The target is a bacterial tRNA (guanine-N(1)-)-methyltransferase, with this sequence: MNFEVLTLFPRSLEPIFQSSILGRASAKGIISINCTDIRDYTLDKHRRVDDAPYGGGYGMVMMCQPVVDCIRDVKKRLSGTTRVIYMSPQGGLFNQKKAEELSKYDNLILLCGHYEGIDERIIELEIDEELSVGNYVLTGGELPAAIVVDSVSRLIDGVLPSSECYSEESLQNGLLEHPQYTRPRVFEGLSVPEILINGDHAKQKKWKEEQSRLRTEKKRPDLLVNTEINDEQSEEKKQ

The starting design is a 67-residue minibinder: SKRQRRIDAIEEEIATNTRKVQRLQEKLAEAGNGAEGQEIKAALRRRIGELQARIAELQRELAAVRQ

Computed backbone of the complex, before any changes:
């Protein structure tokens, strides 16, 4: 799977993509992550990529020409299915389900905006989807793009040391993980729950499932709202 | 399965590009008939043609994957 990150600051992302699991997966050729500098596509003699917005206001807007030319040039070098994504607080909220959907593509192009944003015509011409990583505004799209690369990459076979662990009984069911414990059995008077060390695997599994439910209800009850299912599966939903 | 996931991705890209073509065709219909309007129409037709060529490529790929 190939990731194309279009940015004004390619060097800011390189340490993230070259580190740890992503760095190893790239070195093995399981994934490819490339950063492209949008400034390389400007026709402006001063290498500008921004200009004052029509209709007044403060700040600057990223211009059509360098961004559109960058997207199209990158697309020319790609084969297979491609999705062009603008990282924007006005996009749909990114989550695990969206990461699974995006993992189906051969290529993701991730556009990182700056200033007050991008010219709307860039979206109309070249953007397939806008994505948000939360209800907050950032200085640029680079951190959101890194979140998408990291989370989608984990779904590609061979990226994680044990890919089977995430695909079966993970947080994909919308619940938080159960509490985790490691050695020692006692730390500062606090003991590992006896159920985890008594060797009764059937009871351990049940305890883990119950703890996962209880932690979700207590810490993230919002995750449970989407598990409620009733008659929405009727014929009306097929339209 | 890997085959079904590939089919799904191809179909999604076709659907996205088809919607873009429709939106650009609407803008084409709104453009004026003067010299400036003809330049706008030429640019829109060029982009629509590129998207339609991509859709045709994807439709051939989809047919091949389904065989």
């Amino acid at each position: 799977m190939n990731f194309e990150v279009l940015t004004l600051f390619p060097r800011s992302l390189e340490p993230i993509f070259q580190s740890s699991i992503l760095g190893r997966a790239s070195a093995k050729g399981i994934i490819s992550i490339n950063c492209t500098d949008i400034r390389d596509y400007t026709l402006d003699k001063h290498r500008r990529v921004d200009d004052a917005p029509y209709g007044g206001g403060y700040g600057m807007v990223m211009m059509c020409q360098p961004v559109v030319d960058c997207i199209r040039d990158v697309k020319k070098r790609l084969s297979g299915t491609t999705r062009v994504i603008y990282m924007s607080p006005q996009g749909g909220l990114f989550n695990q389900k969206k990461a699974e959907e995006l993992s189906k593509y051969d290529n993701l192009i991730l556009l990182c905006g700056h200033y007050e944003g991008i010219d709307e015509r860039i979206i109309e011409l070249e953007i397939d989807e806008e994505l948000s990583v939360g209800n907050y505004v950032l200085t640029g799209g680079e951190l959101p793009a890194a979140i998408v690369v990291d989370s989608v990459s984990r779904l590609i076979d061979g990226v994680l040391p044990s890919s089977e662990c995430y695909s079966e009984e993970s947080l994909q069911n919308g619940l938080l993980e159960h509490p985790q414990y490691t050695r020692p059995r006692v730390f500062e008077g606090l003991s590992v729950p006896e159920i985890l060390i008594n060797g009764d695997h059937a009871k351990q599994k049940k305890w883990k499932e119950e703890q996962s439910r209880l932690r979700t209800e207590k810490k993230r009850p919002d995750l449970l709202v989407n598990t409620e299912i009733n008659d929405e599966q009727s014929e009306e939903k097929k339209q | 399965s890997k085959r079904q996931r590939r089919i799904d991705a191809i179909e999604e890209e076709i659907a996205t590009n088809t919607r873009k073509v429709q939106r650009l065709q609407e803008k084409l219909a709104e453009a004026g008939n003067g010299a400036e309007g003809q330049e706008i129409k030429a640019a829109l037709r060029r982009r629509i043609g590129e998207l339609q060529a991509r859709i045709a490529e994807l439709q051939r790929e989809l047919a091949a994957v389904r065989q």

The site includes the target's loop residues G80 and T81, strand residues T82 and R83, the K104–Y105 pair, and a largely acidic stretch from E124 to D128 that contains the hydrophobic L125. Binder helix 1 makes most of the contacts, while helix 2 reaches target G80, L125 and E126. All structures and effects on binding described here are computed predictions, not measurements. Each variant is built from, and compared with, the best design so far, called the incumbent.

## Variant 1: T16H

T16H, in binder helix 1, is predicted to be strongly deleterious. The threonine hydrogen-bonds to target R83 and rests against target D128, whereas the histidine variant cannot be placed reliably. An imidazole ring may be too bulky for a space that suits a small hydroxyl-bearing side chain.

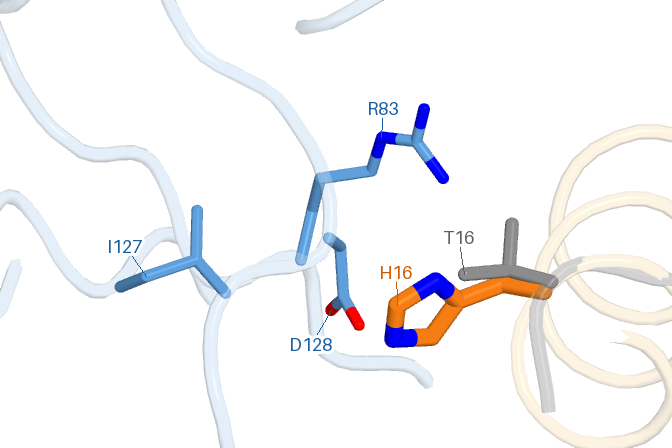
T16H overlaid on the incumbent's pose, with the old side chain in gray, the new one in orange, and target R83, I127 and D128 in blue. These views use one predicted model apiece and draw its polar contacts as dashes; the discussion ignores those that don't recur across predictions.

## Variant 2: R5D

Near the start of helix 1, R5D is expected to enhance affinity. The arginine's hydrogen bond to target S103 is lost, but the aspartate still lies against target K104, and binder K2 gains a salt bridge to target D157. A negative charge is plausibly a better neighbor for the target lysine than another positive one. This variant becomes the incumbent.

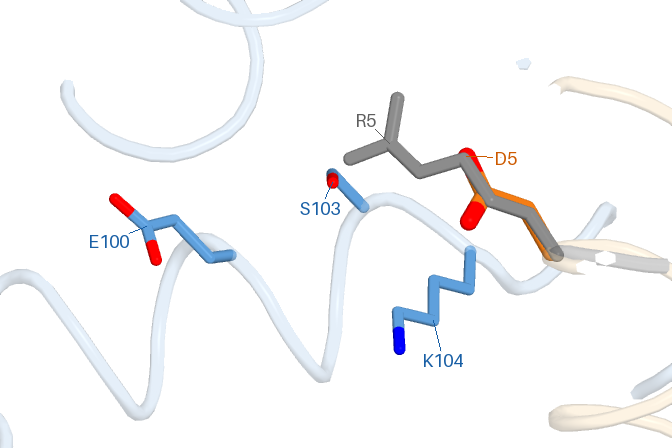
R5D beside target E100, S103 and K104.

## Variant 3: K20N

The modelled interface deteriorates sharply with K20N in helix 1. In the incumbent, the lysine forms a salt bridge with target D128 and hydrogen-bonds to the backbone of target E126 and I127. With asparagine, no dependable binding mode emerges, probably because the short, neutral amide has neither the reach nor the charge for these interactions.

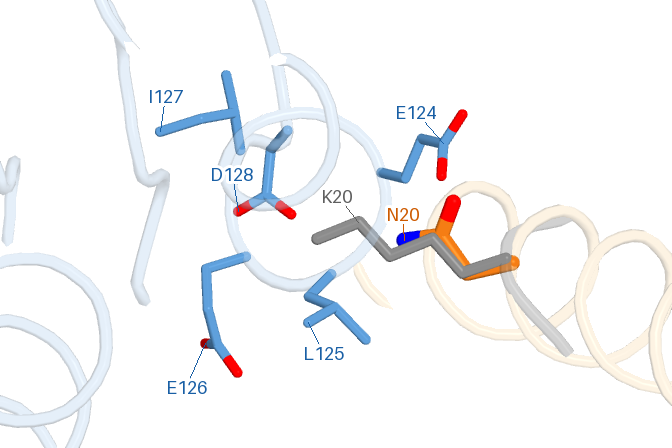
K20N superimposed on the incumbent's pose, with target residues E124 through D128.

## Variant 4: L24F

L24F, one turn further along helix 1, is computed to be favorable. The leucine has no persistent partner on the target, but the phenylalanine reaches target L125, suggesting that the larger ring buries additional hydrophobic surface. Nearby, binder R23 gains a hydrogen bond to the backbone of target E124, while binder K27 loses its salt bridge to that residue. L24F is carried forward.

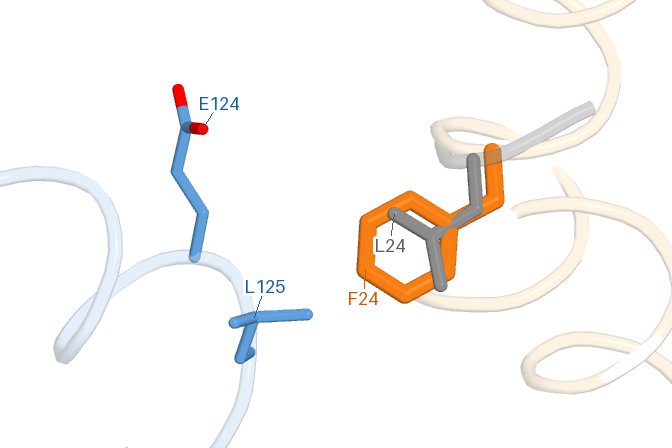
L24F with target E124 and L125.

## Variant 5: I10L, R47N and E61M

Combining I10L in helix 1 with R47N and E61M in helix 2 is predicted to strengthen binding. Binder L10 keeps the contact with target T81. Binder R47 has mixed surroundings: it pairs with target E126 and hydrogen-bonds to the target L125 backbone, but sits near the target's positive R72 and K75. Asparagine gives up those bonds and only grazes target R72 and L125. Binder M61 adds a contact with target G80, and binder F24 now also meets target E124.

Reduced repulsion and added packing could both contribute, but their effects cannot be separated here. All three substitutions enter the incumbent.

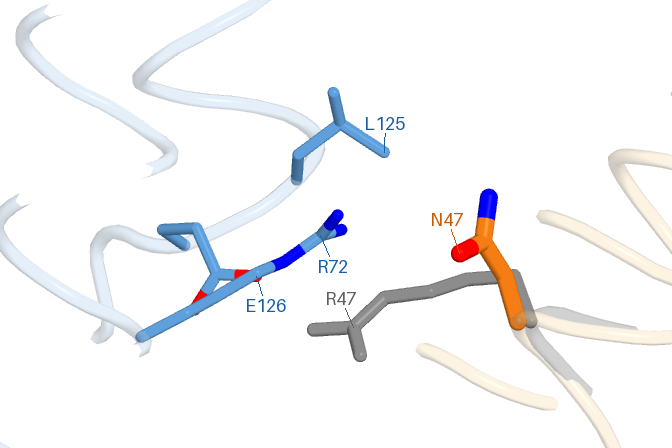
R47N among target R72, L125 and E126.

## Variant 6: T16K

T16K is expected to reduce affinity greatly. The threonine's fit against target R83 and D128 gives way to a complex too uncertain to interpret. Lysine might in principle pair with the aspartate, but it also brings a long, positive side chain toward the arginine. As with histidine, size is a likely problem.

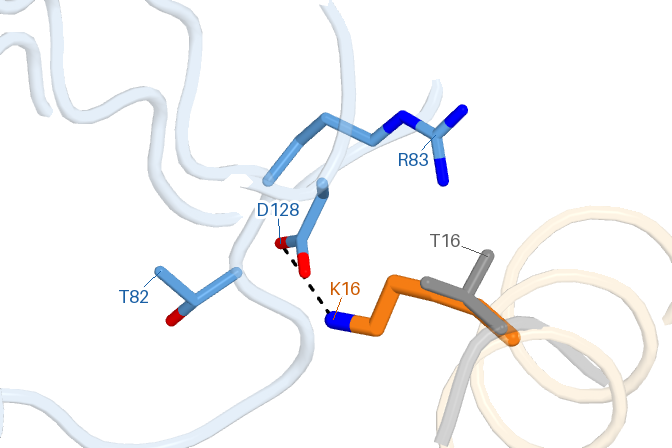
T16K laid onto the incumbent's pose near target T82, R83 and D128.

## Variant 7: K2I, K20H and R23M

Together, the helix 1 substitutions K2I, K20H and R23M are computed to be highly unfavorable. The salt bridges from binder K2 to target D157 and from binder K20 to target D128 disappear, and the binder adopts a different pose. Its H20 now meets target D40 and hydrogen-bonds to target Y41, while its M23 lies against target Y41 and D73. New contacts can therefore reflect displacement and need not mean improvement.

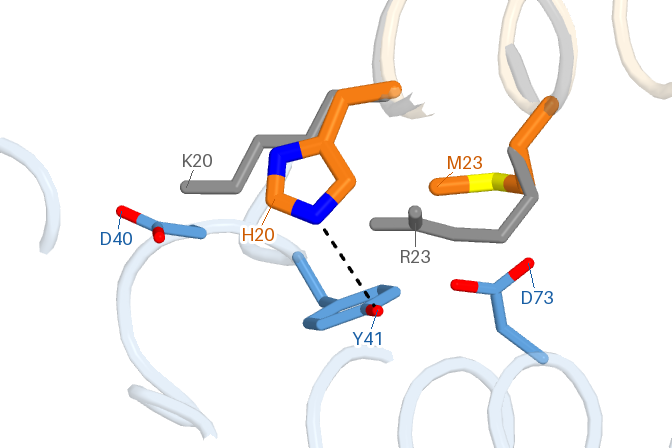
K20H and R23M with target D40, Y41 and D73, the old binder overlaid on the new pose.

## Variant 8: A9M, T16Q and K20W

A9M, T16Q and K20W, all in helix 1, are jointly predicted to weaken binding severely. In the incumbent, A9 nestles against target T81, K104 and Y105, while binder T16 and K20 engage target R83 and D128 between them. The variant has no well-defined placement. All three side chains grow, so crowding is plausible, though no single substitution can be blamed.

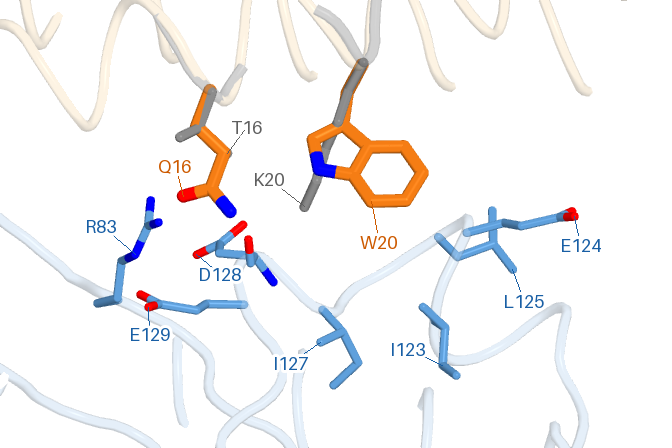
T16Q and K20W on the incumbent's pose, with target residues including R83, E124, L125 and D128.

## Variant 9: E12D

Shortening a helix 1 side chain with E12D is predicted to be neutral. The glutamate forms a salt bridge with target R83 and leans on target Y105, while the aspartate only brushes them. Those contacts apparently add little net benefit, and the incumbent keeps E12.

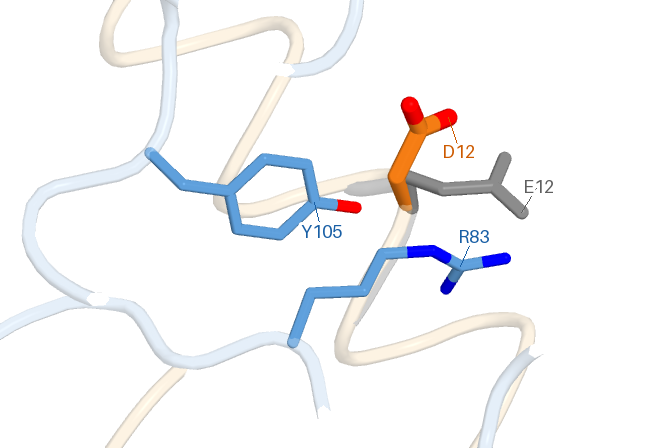
E12D next to target R83 and Y105.

## Variant 10: E13Q, F24L and K27R

With E13Q, F24L and K27R in helix 1, the modelled interface deteriorates. Binder Q13 retains the hydrogen bond to the target T82 backbone and adds others to target R83 and D128. Binder R27 forms a salt bridge with target E124, and binder N47 settles against target L125. On the other side, binder L24 loses most of the phenylalanine's packing, and binder K2 loses its link to target D157.

The outcome agrees with the earlier preference for F24, although this variant does not isolate it. The extra polar contacts do not add up to a better design.

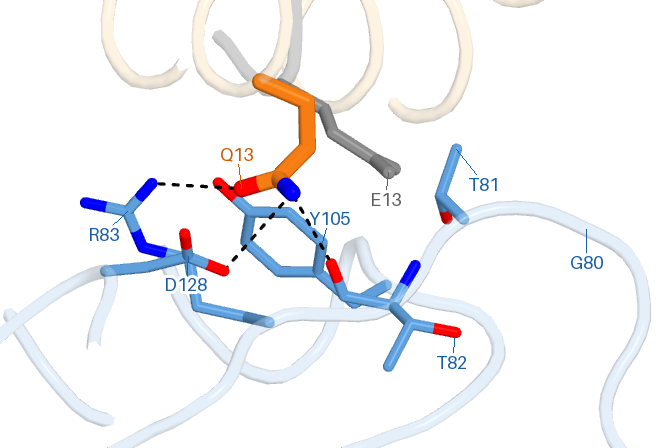
E13Q with target residues including T82, R83, Y105 and D128.

## Variant 11: N47F

In helix 2, N47F is expected to leave affinity about the same. Phenylalanine turns a glancing contact with target L125 into firmer packing, and binder K20 gains a hydrogen bond to that residue's backbone. The contacts do not explain why no benefit follows. N47 stays.

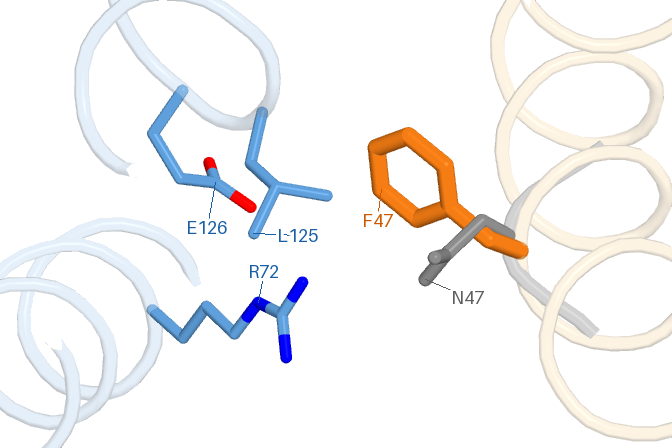
N47F alongside target R72, L125 and E126.

## Variant 12: R54P

R54P, within helix 2, is predicted to be markedly deleterious. The arginine's hydrogen bond to the target G80 backbone is lost, and proline makes no lasting contact. Further away, binder K2 parts from target D157 and binder F24 from target E124, although binder K27 regains its salt bridge to the latter. Proline lacks the backbone NH needed for helical hydrogen bonding, so it may disturb the helix as well as remove a contact.

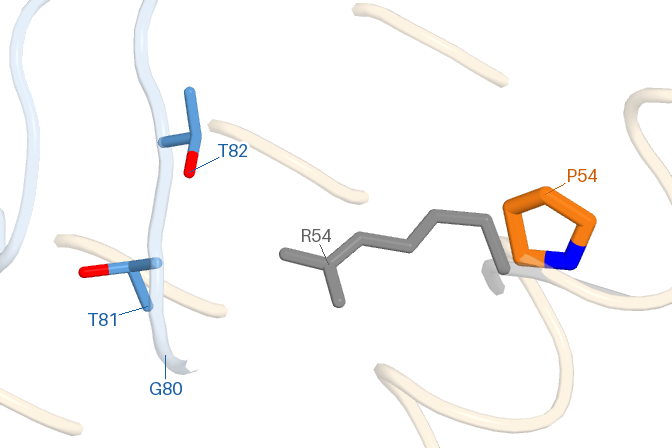
R54P near target G80, T81 and T82.

## Variant 13: R23V

The helix 1 substitution R23V is computed to be neither favorable nor unfavorable. In the incumbent, the arginine only skims target E124, and valine makes no consistent contact, so there seems to be little to lose. The substitution is not retained.

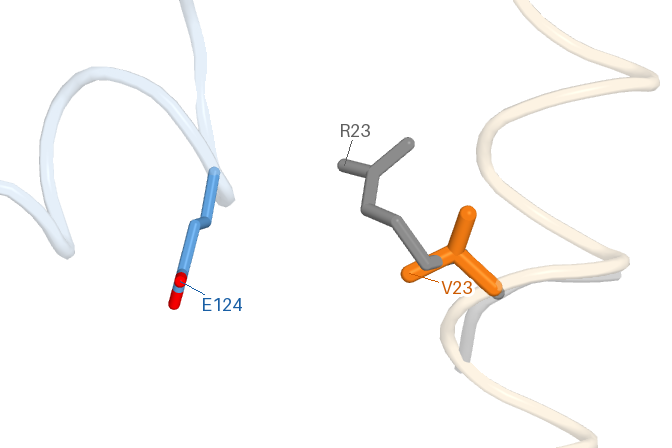
R23V and target E124.

## Variant 14: L10T

Predicted binding is essentially unchanged by L10T in helix 1. The smaller threonine makes only marginal contact with target T81, where leucine fits closely, and the salt bridge from binder K2 to target D157 disappears. Neither interaction appears essential. The incumbent keeps L10.

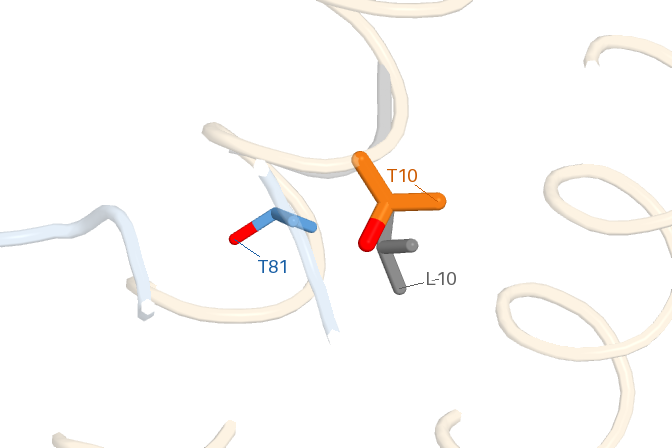
L10T beside target T81.

## Variant 15: E13L, K20H and M61N

E13L and K20H in helix 1, combined with M61N in helix 2, are expected to reduce affinity substantially. The original residues respectively hydrogen-bond to the target T82 backbone, pair with target D128 and cover target G80. The variant cannot be positioned with confidence. Leucine has no side-chain hydrogen-bonding group, and histidine is a shorter, mostly neutral replacement for lysine, but the individual costs remain unresolved.

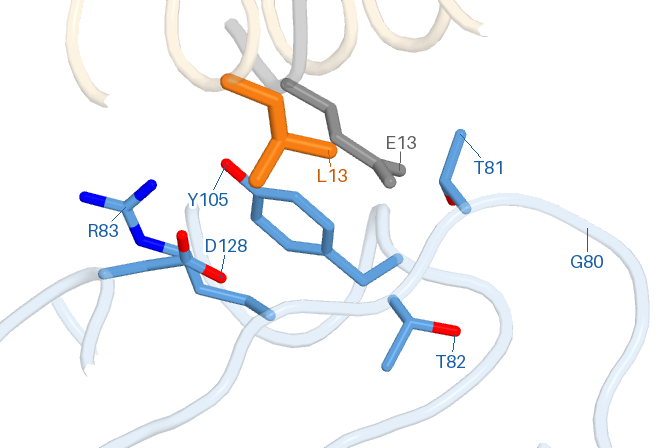
E13L overlaid on the incumbent's pose, with target residues including T81, T82 and R83.

## The final design and the target's preferences

The best design overall is variant 5, which carries R5D, I10L, L24F, R47N and E61M. It is predicted to bind far better than the starting design, and its interface is modelled with confidence.

Its sequence is: SKRQDRIDALEEEIATNTRKVQRFQEKLAEAGNGAEGQEIKAALRRNIGELQARIAELQRMLAAVRQ

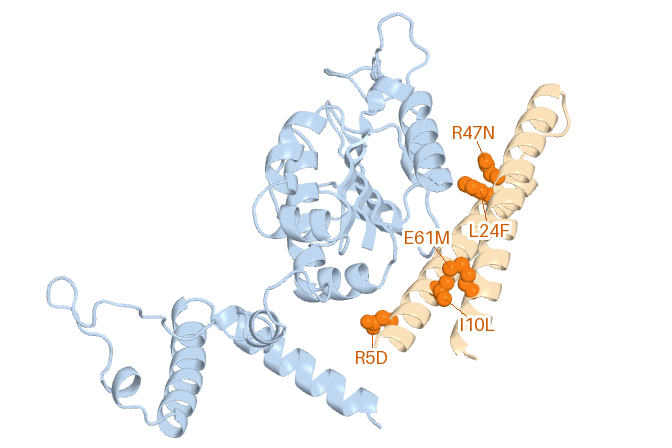
The final complex, with the target in pale blue, the binder in pale orange, and side chains that differ from the start as orange spheres.

The predictions favor a binder centered on a small polar threonine at position 16, against target R83 and D128, and a long, positive lysine at position 20, paired with target D128. Every variant that replaces either fares far worse. Around them, binder A9 fits among target T81, K104 and Y105, while binder E13 and R54 hydrogen-bond to the target backbone, although A9 and E13 are never varied alone.

Toward the edges, the predictions prefer aspartate to arginine at binder position 5, beside target K104, and an aromatic ring at position 24, against target E124 and L125. An uncharged residue at binder position 47 and methionine at 61 belong to a favorable combination, while positions 10, 12, 23 and 47 tolerate the single substitutions tried. The changes to avoid are added bulk at position 16, loss of the lysine at 20, and proline at 54 in helix 2.